# Changing a nanobody against a CdiI immunity protein

Target, a CdiI immunity protein domain-containing protein (possibly a single domain of it): MSIYSNIDKYIDYFSNTNREFCIIVSGYPEYEDELYNFIDEVYKSDLLKKDYRPYLESLEDSEELFNIIGTEEIIEYIDMADFETVKALLTYYVRWHRFDDEAWEWVAETGIFFKLLNRIKEIVG

Starting nanobody binder, numbered sequentially rather than by an antibody scheme: QVQLVESGGGLVQAEGSLRLSCLVSGDTFSSIILGWYRQAPGKQREFVARILSSGKTRYADSVRGRFTISKDNSKKTLYLQMGSLQPEDTAVYYCRLFGFGSYWGQGTQVTVSS

Predicted complex (target, then binder):
């Protein structure tokens, strides 16, 4: 099933930012199955923009974007982003796991995954 | 526009304690995610601790039980209370703001002697 056919399910999942998205087992995060399924579907989809960092750095507003410090401001930025930018942002946050295996928890808890998915749904229809 | 200023580093004997501080300039301190990283000589920068906007904390395994991250919203200050320090904790400690871009302080040196 494509991520697009499941998008409402994932929007509902990420809508509860107080959810315990992972627990720590033997020093490593163990995420909920729904979150692992979401990540897997992103990797299998056309939402994964492999050249996301050069793309984001090439944006006319890249200086403003890279100076955003608060989660409210990044959520406002996403609200106005076009489809290619949303794909780059989604990829950026999904790939943060390579540097911090607990990153998906804080991305989910701040509402960033929720906002990205809602923006995708708005654009795709 | 936002600045992160660390303090509290220094030289300390093994088994000693230090408290690091990071003063954050800006209007949205309570709604941001803050953390500590460290870099020992010749090593990659590594995660130490993070405090989420909800107040939830996370720690690297190497420091769990010995270090405590906290914040004081009224003082716009992030803290790292470090206990039971060992020579392996010797590093430059960096305050980090988890914004979109890279927001790091300049770092504060912690040196733990045997």
């Amino acid at each position: 099933m494509s991520i697009y056919s499941n998008i409402d399910k994932y929007i509902d999942y990420f809508s509860n930012t107080n959810r315990e998205f992972c627990i720590i087992v033997s020093g490593y995060p163990e995420y909920e199955d729904e979150l692992y399924n979401f990540i897997d579907e992103v990797y299998k989809s056309d939402l994964l923009k492999k050249d996301y960092r050069p793309y984001l750095e090439s944006l006319e507003d890249s200086e403003e974007l890279f100076n955003i410090i608060g989660t409210e401001e990044i959520i406002e930025y996403i609200d106005m982003a076009d489809f290619e930018t949303v794909k780059a942002l989604l990829t950026y946050y999904v790939r943060w796991h390579r540097f911090d295996d607990e990153a998906w928890e804080w991305v989910a808890e701040t509402g960033i995954f929720f906002k990205l998915l809602n923006r995708i749904k708005e654009i795709v229809g | 526009q936002v600045q992160l200023v660390e303090s509290g580093g220094g030289l300390v004997q093994a088994e000693g304690s230090l408290r690091l501080s990071c003063l954050v300039s800006g209007d949205t301190f309570s709604s941001i995610i803050l953390g500590w990283y460290r870099q020992a000589p010749g090593k990659q920068r590594e995660f130490v601790a993070r405090i989420l906007s909800s107040g939830k904390t996370r720690y690297a395994d190497s420091v769990r039980g010995r270090f405590t991250i906290s914040k004081d919203n009224s003082k716009k200050t992030l803290y790292l209370q470090m206990g039971s320090l060992q020579p392996e904790d010797t590093a430059v400690y960096y305050c980090r703001l988890f914004g979109f871009g890279s927001y790091w302080g300049q770092g504060t040196q912690v040196t733990v002697s045997s």

All structures and binding outcomes here are computed predictions, not measurements.

## Variant 1

Problem: Does F100->T, in the binder's CDR3, do anything to predicted binding?

Solution: Yes, it weakens it. Neither the starting design nor this variant docks convincingly, so contacts cannot say why. The starting design remains the current lead.

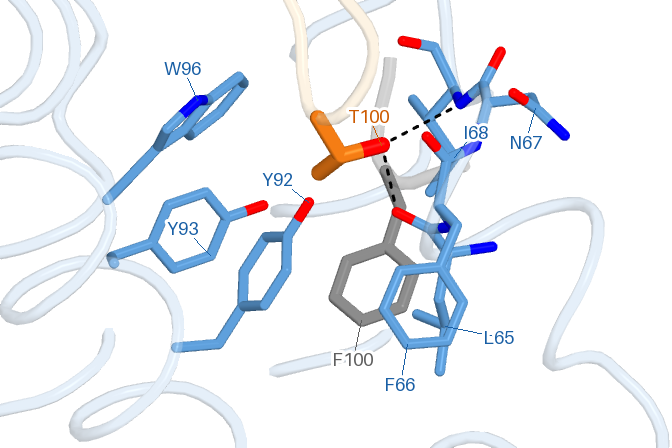
F100->T near target F66, Y92 and Y93, with the old side chain gray, the new one orange and target residues blue. These views use one predicted model apiece and draw its polar contacts as dashes; the text goes by what most predictions agree on, which may be fewer bonds.

## Variant 2

Problem: If I introduce I33->V in CDR1, does predicted binding go down?

Solution: No, it holds roughly steady. The smaller valine grazes target T110, but the current lead offers no reliable pose for comparison. The change is not kept.

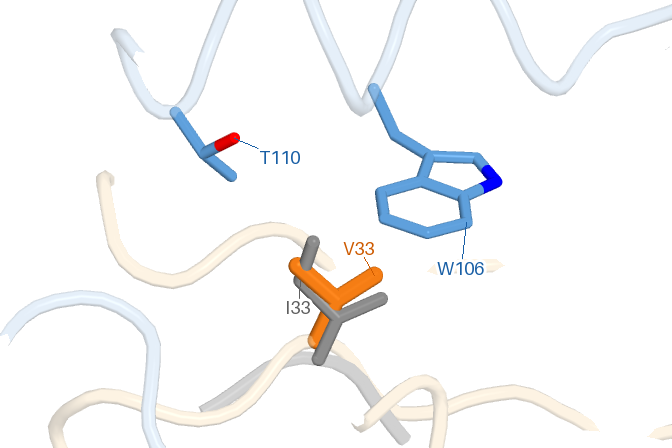
I33->V with target W106 and T110.

## Variant 3

Problem: Does predicted binding survive F100->V in CDR3 intact?

Solution: No, it weakens, and the change is dropped. The pose is uncertain before and after. Since threonine and valine both fall short, this position may need a larger side chain.

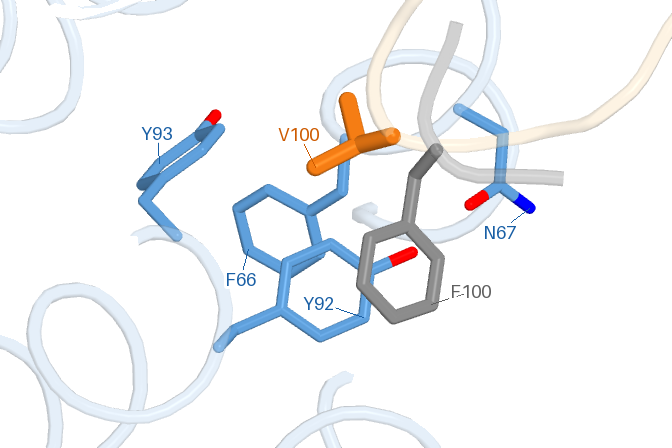
F100->V with target F66, Y92 and Y93, the old binder laid onto the new pose.

## Variant 4

Problem: Explain how I33->K in CDR1 affects predicted binding.

Solution: It erodes binding, so the current lead stands. A long, charged side chain may suit this spot less than a compact, nonpolar one, though no dependable pose is available to check.

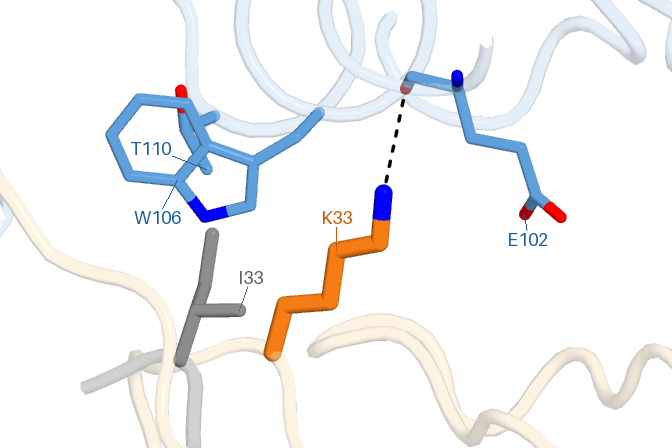
I33->K with target E102, W106 and T110.

## Variant 5

Problem: Does G101->T in CDR3 have any effect on predicted binding?

Solution: Yes, it strengthens it greatly, and this variant becomes the current lead. A credible pose appears, with the new threonine resting against target F66. Threonine supplies a packing surface that glycine lacks, and its branched side chain may also steady the loop.

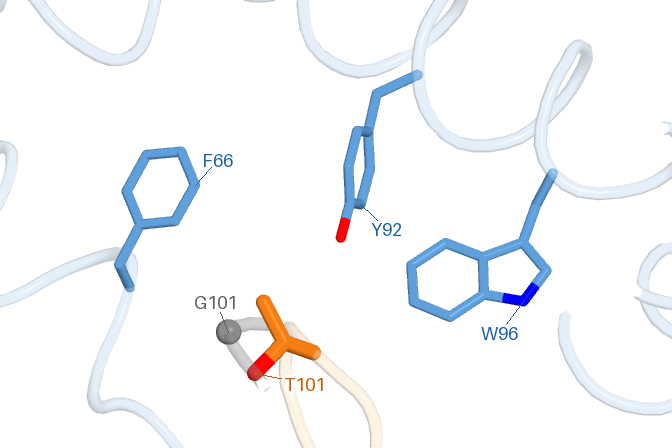
G101->T with target F66, Y92 and W96.

## Variant 6

Problem: If I introduce R58->Y in CDR2, does predicted binding fall?

Solution: Yes, it drops sharply, and the change is discarded. Binder R58 lies against target E105 and forms a salt bridge with it. With tyrosine, no trustworthy pose remains, which suggests that this acidic surface needs a positive partner.

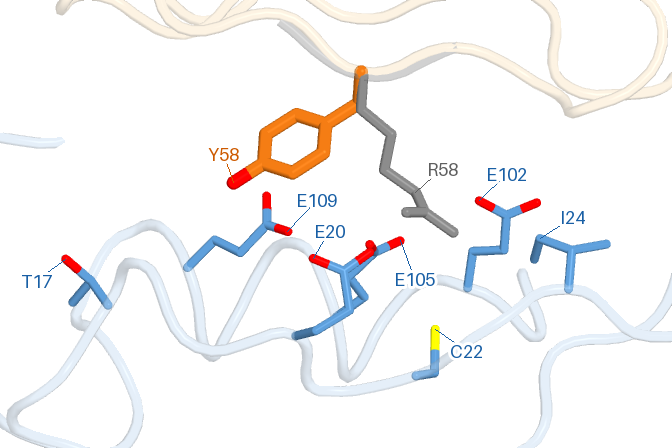
R58->Y with target E20, E102 and E105, the variant laid onto the earlier design's pose.

## Variant 7

Problem: Does predicted binding come through L52->Y in CDR2 intact?

Solution: Yes, and it improves, making this the current lead. Leucine only brushes target E109 and T110. Tyrosine packs against both, reaches target W106 and hydrogen-bonds to target E105. A ring tipped with a hydroxyl seems well matched to this partly aromatic, partly acidic helix face.

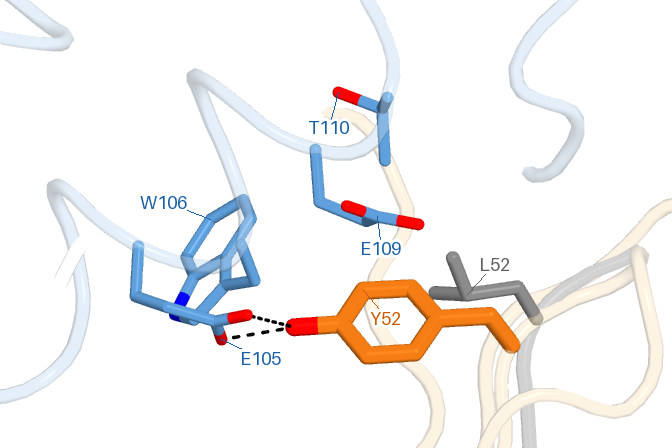
L52->Y with target E105, W106, E109 and T110.

## Variant 8

Problem: Briefly, how does R96->L in CDR3 affect predicted binding?

Solution: It erodes binding severely and is not kept. Binder R96 forms a salt bridge with D100 in a target loop. Leucine cannot pair with that charge, which probably explains why the variant no longer docks reliably.

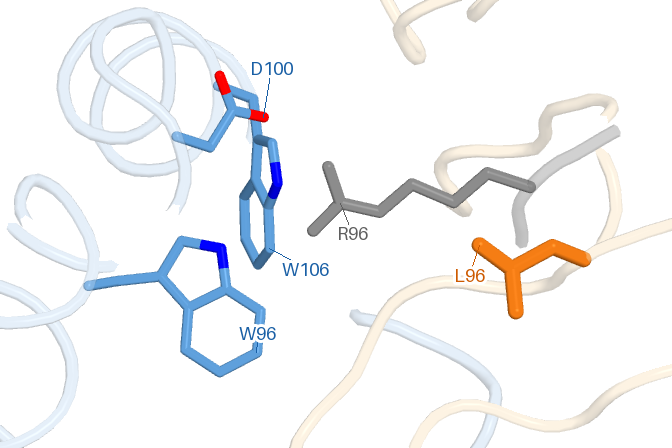
R96->L with target W96, D100 and W106.

## Variant 9

Problem: Does S102->G in CDR3 alter predicted binding at all?

Solution: Yes, it weakens it greatly, so serine stays. Both residues merely skim target W96. The variant even gains a salt bridge from binder R50 to target D100 and a hydrogen bond from binder T101 to the backbone of target F66. The contacts do not explain the loss.

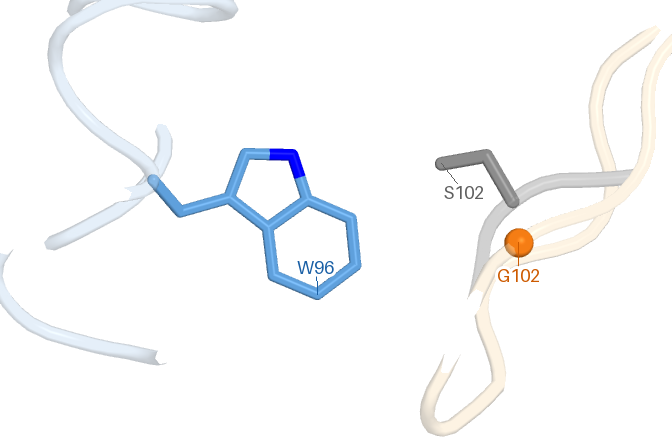
S102->G with target W96.

## Variant 10

Problem: If I introduce R50->I in CDR2, does predicted binding go down?

Solution: Yes, steeply, and the current lead stands. Binder R50 forms salt bridges with target E102 and E105 while lying against target W106. Isoleucine keeps only a faint touch on W106. The pose shifts, and binder Y52 loses its hydrogen bond to E105, so the arginine seems to position its neighbours too.

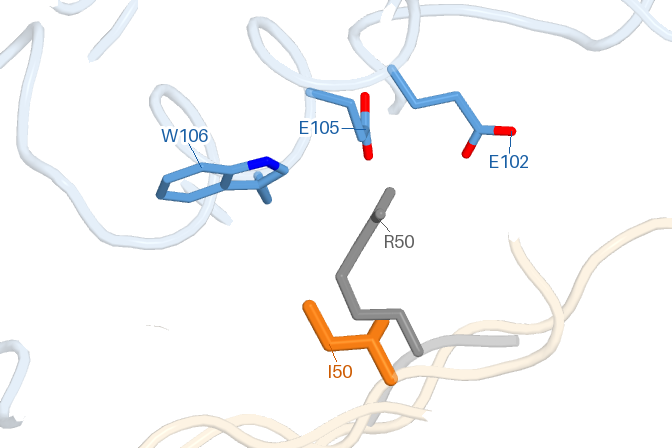
R50->I with target E102, E105 and W106.

## Variant 11

Problem: Does predicted binding survive S102->Y in CDR3 intact?

Solution: No, it weakens substantially, and the change is dropped. Tyrosine packs against target W96, which serine hardly reaches, so more contact is not enough. With glycine also faring poorly, serine may matter for the loop's shape, although the contacts do not show this.

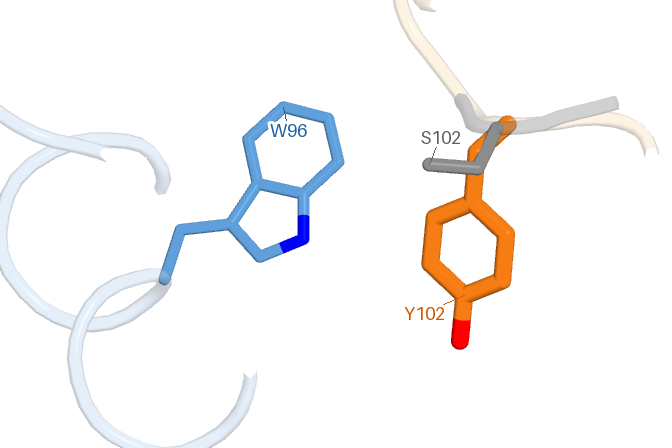
S102->Y with target W96.

## Variant 12

Problem: What does F100->D in CDR3 do to predicted binding?

Solution: It erodes binding drastically and is rejected. In the current lead, binder F100 nestles among target L65, F66, L89, Y92 and Y93. Its backbone hydrogen-bonds to target Y92 and to the backbone of target I68. Aspartate leaves no convincing pose. Like threonine and valine, it is probably too small for this hydrophobic pocket, and burying its charge would add a further cost.

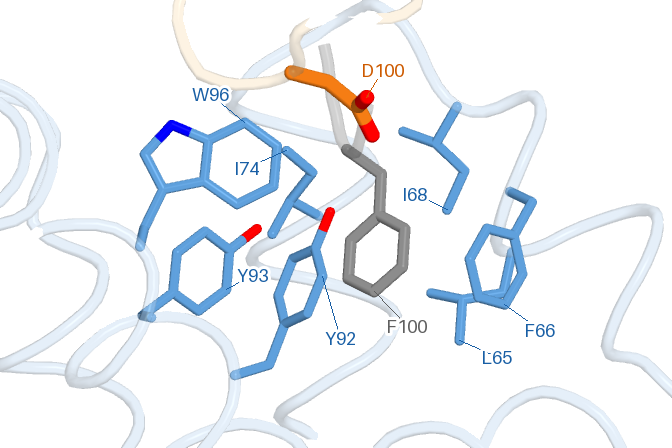
F100->D with target L65, F66, Y92 and Y93, the variant laid onto the earlier design's pose.

## Variant 13

Problem: Now that the binder carries T101 and Y52, does I33->V do anything to predicted binding?

Solution: Yes, it strengthens it, and this variant becomes the current lead. Isoleucine packs against target T110, whereas valine lightly touches both T110 and target T71. Elsewhere, binder K56 gains a hydrogen bond to the backbone of target R19. The smaller side chain may let the binder settle more comfortably. The same change is neutral in variant 2, so its value appears to depend on the rest of the design.

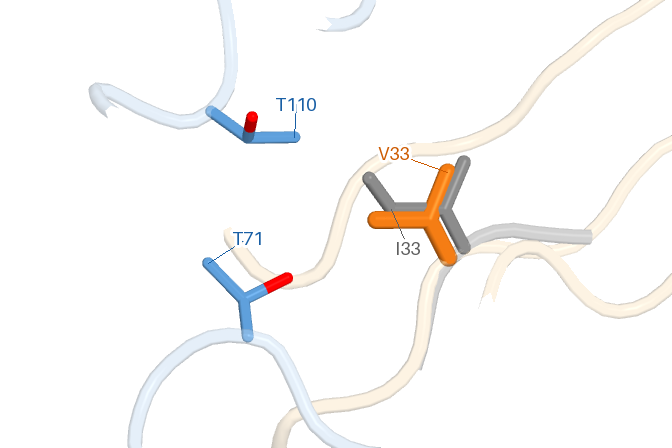
I33->V with target T71 and T110.

## Variant 14

Problem: If I introduce R50->M in CDR2, does predicted binding decline?

Solution: Yes, it drops a long way, so arginine stays. Methionine is long and flexible but cannot reproduce the salt bridges to target E102 and E105, and the pose becomes unreliable. Together with the isoleucine result, this suggests that a nonpolar surface for target W106 is insufficient without the charge.

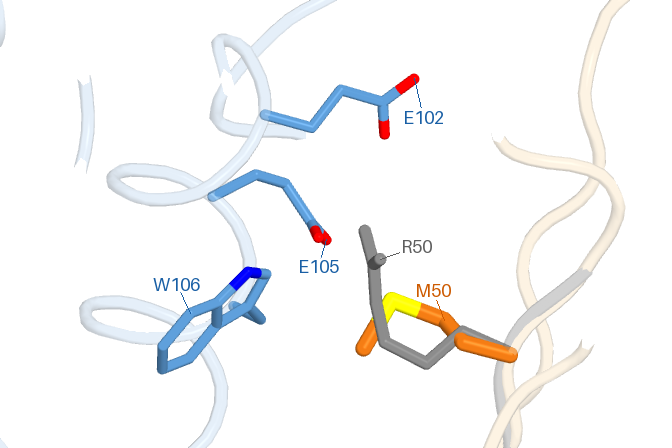
R50->M with target E102, E105 and W106, the variant laid onto the earlier design's pose.

## Variant 15

Problem: Does predicted binding remain intact after T28->L in CDR1?

Solution: Yes, it is about the same. Threonine just grazes target I69, and leucine adds only a glancing contact with target E73. The position seems too peripheral for this change to matter, and the current lead keeps threonine.

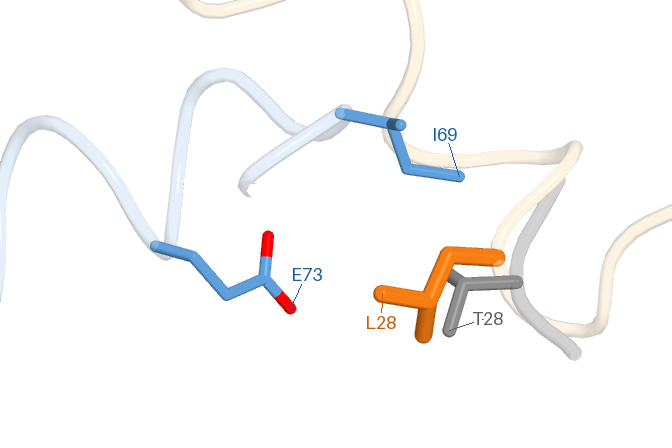
T28->L with target I69 and E73.

## Variant 16

Problem: Explain briefly how Y52->I in CDR2 affects predicted binding.

Solution: It erodes binding heavily and is discarded. Isoleucine still packs against target E109 and T110, but loses tyrosine's contact with target W106 and its hydrogen bond to target E105. Binder K56 also loses its bond to the backbone of target R19. As with the original leucine, an aliphatic side chain seems to do only part of the job.

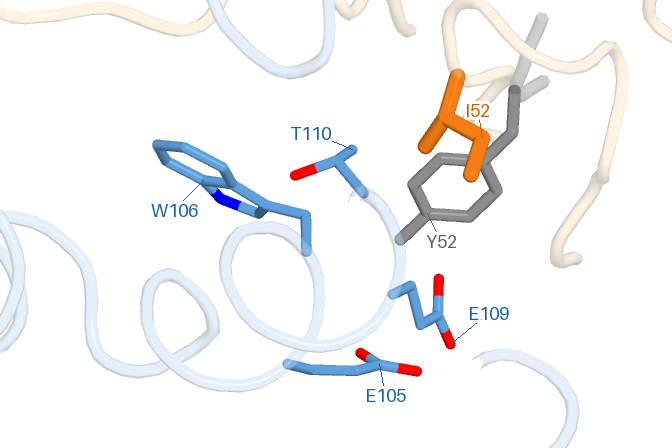
Y52->I with target E105, W106, E109 and T110.

## Variant 17

Problem: With V33 now in the binder, does F100->D do anything to predicted binding?

Solution: Yes, it again weakens it greatly, and phenylalanine stays. Binder F100 occupies the same pocket around target F66, Y92 and Y93, and aspartate once more yields no credible pose. The gain from V33 apparently cannot offset losing this anchor.

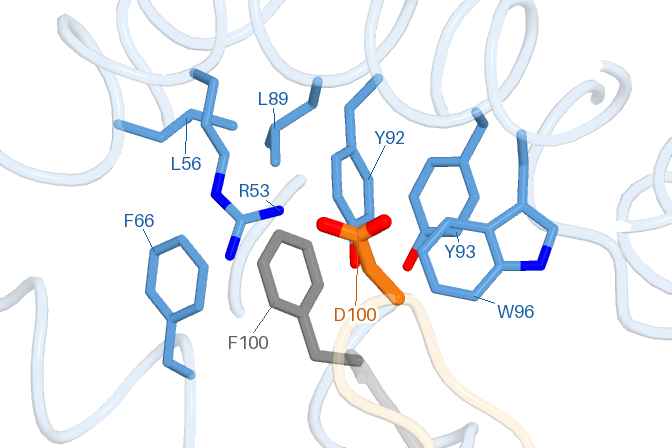
F100->D with target F66, L89, Y92 and Y93, the variant laid onto the earlier design's pose.

## What the predictions favor

The best design is variant 13, carrying G101->T, L52->Y and I33->V. It is predicted to bind far better than the start, with a confidently modelled interface.

Final sequence: QVQLVESGGGLVQAEGSLRLSCLVSGDTFSSIVLGWYRQAPGKQREFVARIYSSGKTRYADSVRGRFTISKDNSKKTLYLQMGSLQPEDTAVYYCRLFGFTSYWGQGTQVTVSS

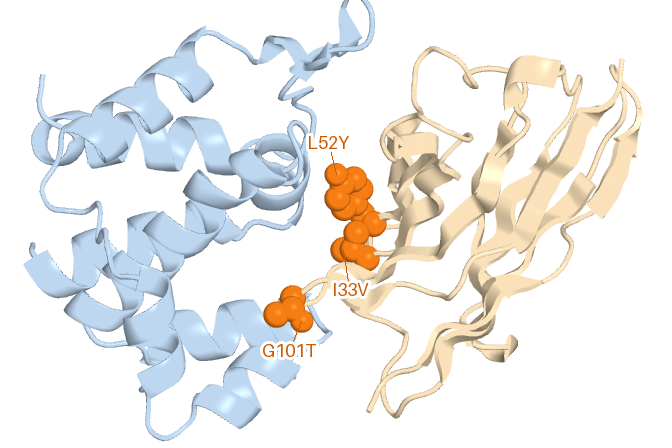
The whole final complex, with the target pale blue, the binder pale orange and the side chains that differ from the start as orange spheres.

The predictions favor a large aromatic anchor at binder position 100, filling the pocket of target L65, F66, L89, Y92 and Y93. Beside it, threonine at binder 101 packs against F66, and serine is preferred at binder 102. Binder V2, I32, L97 and Y103 gather around target I69, though no variant tests them.

The target's acidic surface favors positive charges. In the final model, binder R50 pairs with target E102 and E105, binder R58 with target E20, E102 and E105, and binder R96 with target D100. The untested binder K56 pairs with target E109. Tyrosine at binder 52 combines packing on target W106 with a hydrogen bond to E105, while a compact valine suits binder 33.

On the binder, the predictions argue against uncharged replacements for the three arginines, small or acidic residues at 100, aliphatic residues at 52, lysine at 33, and glycine or tyrosine at 102.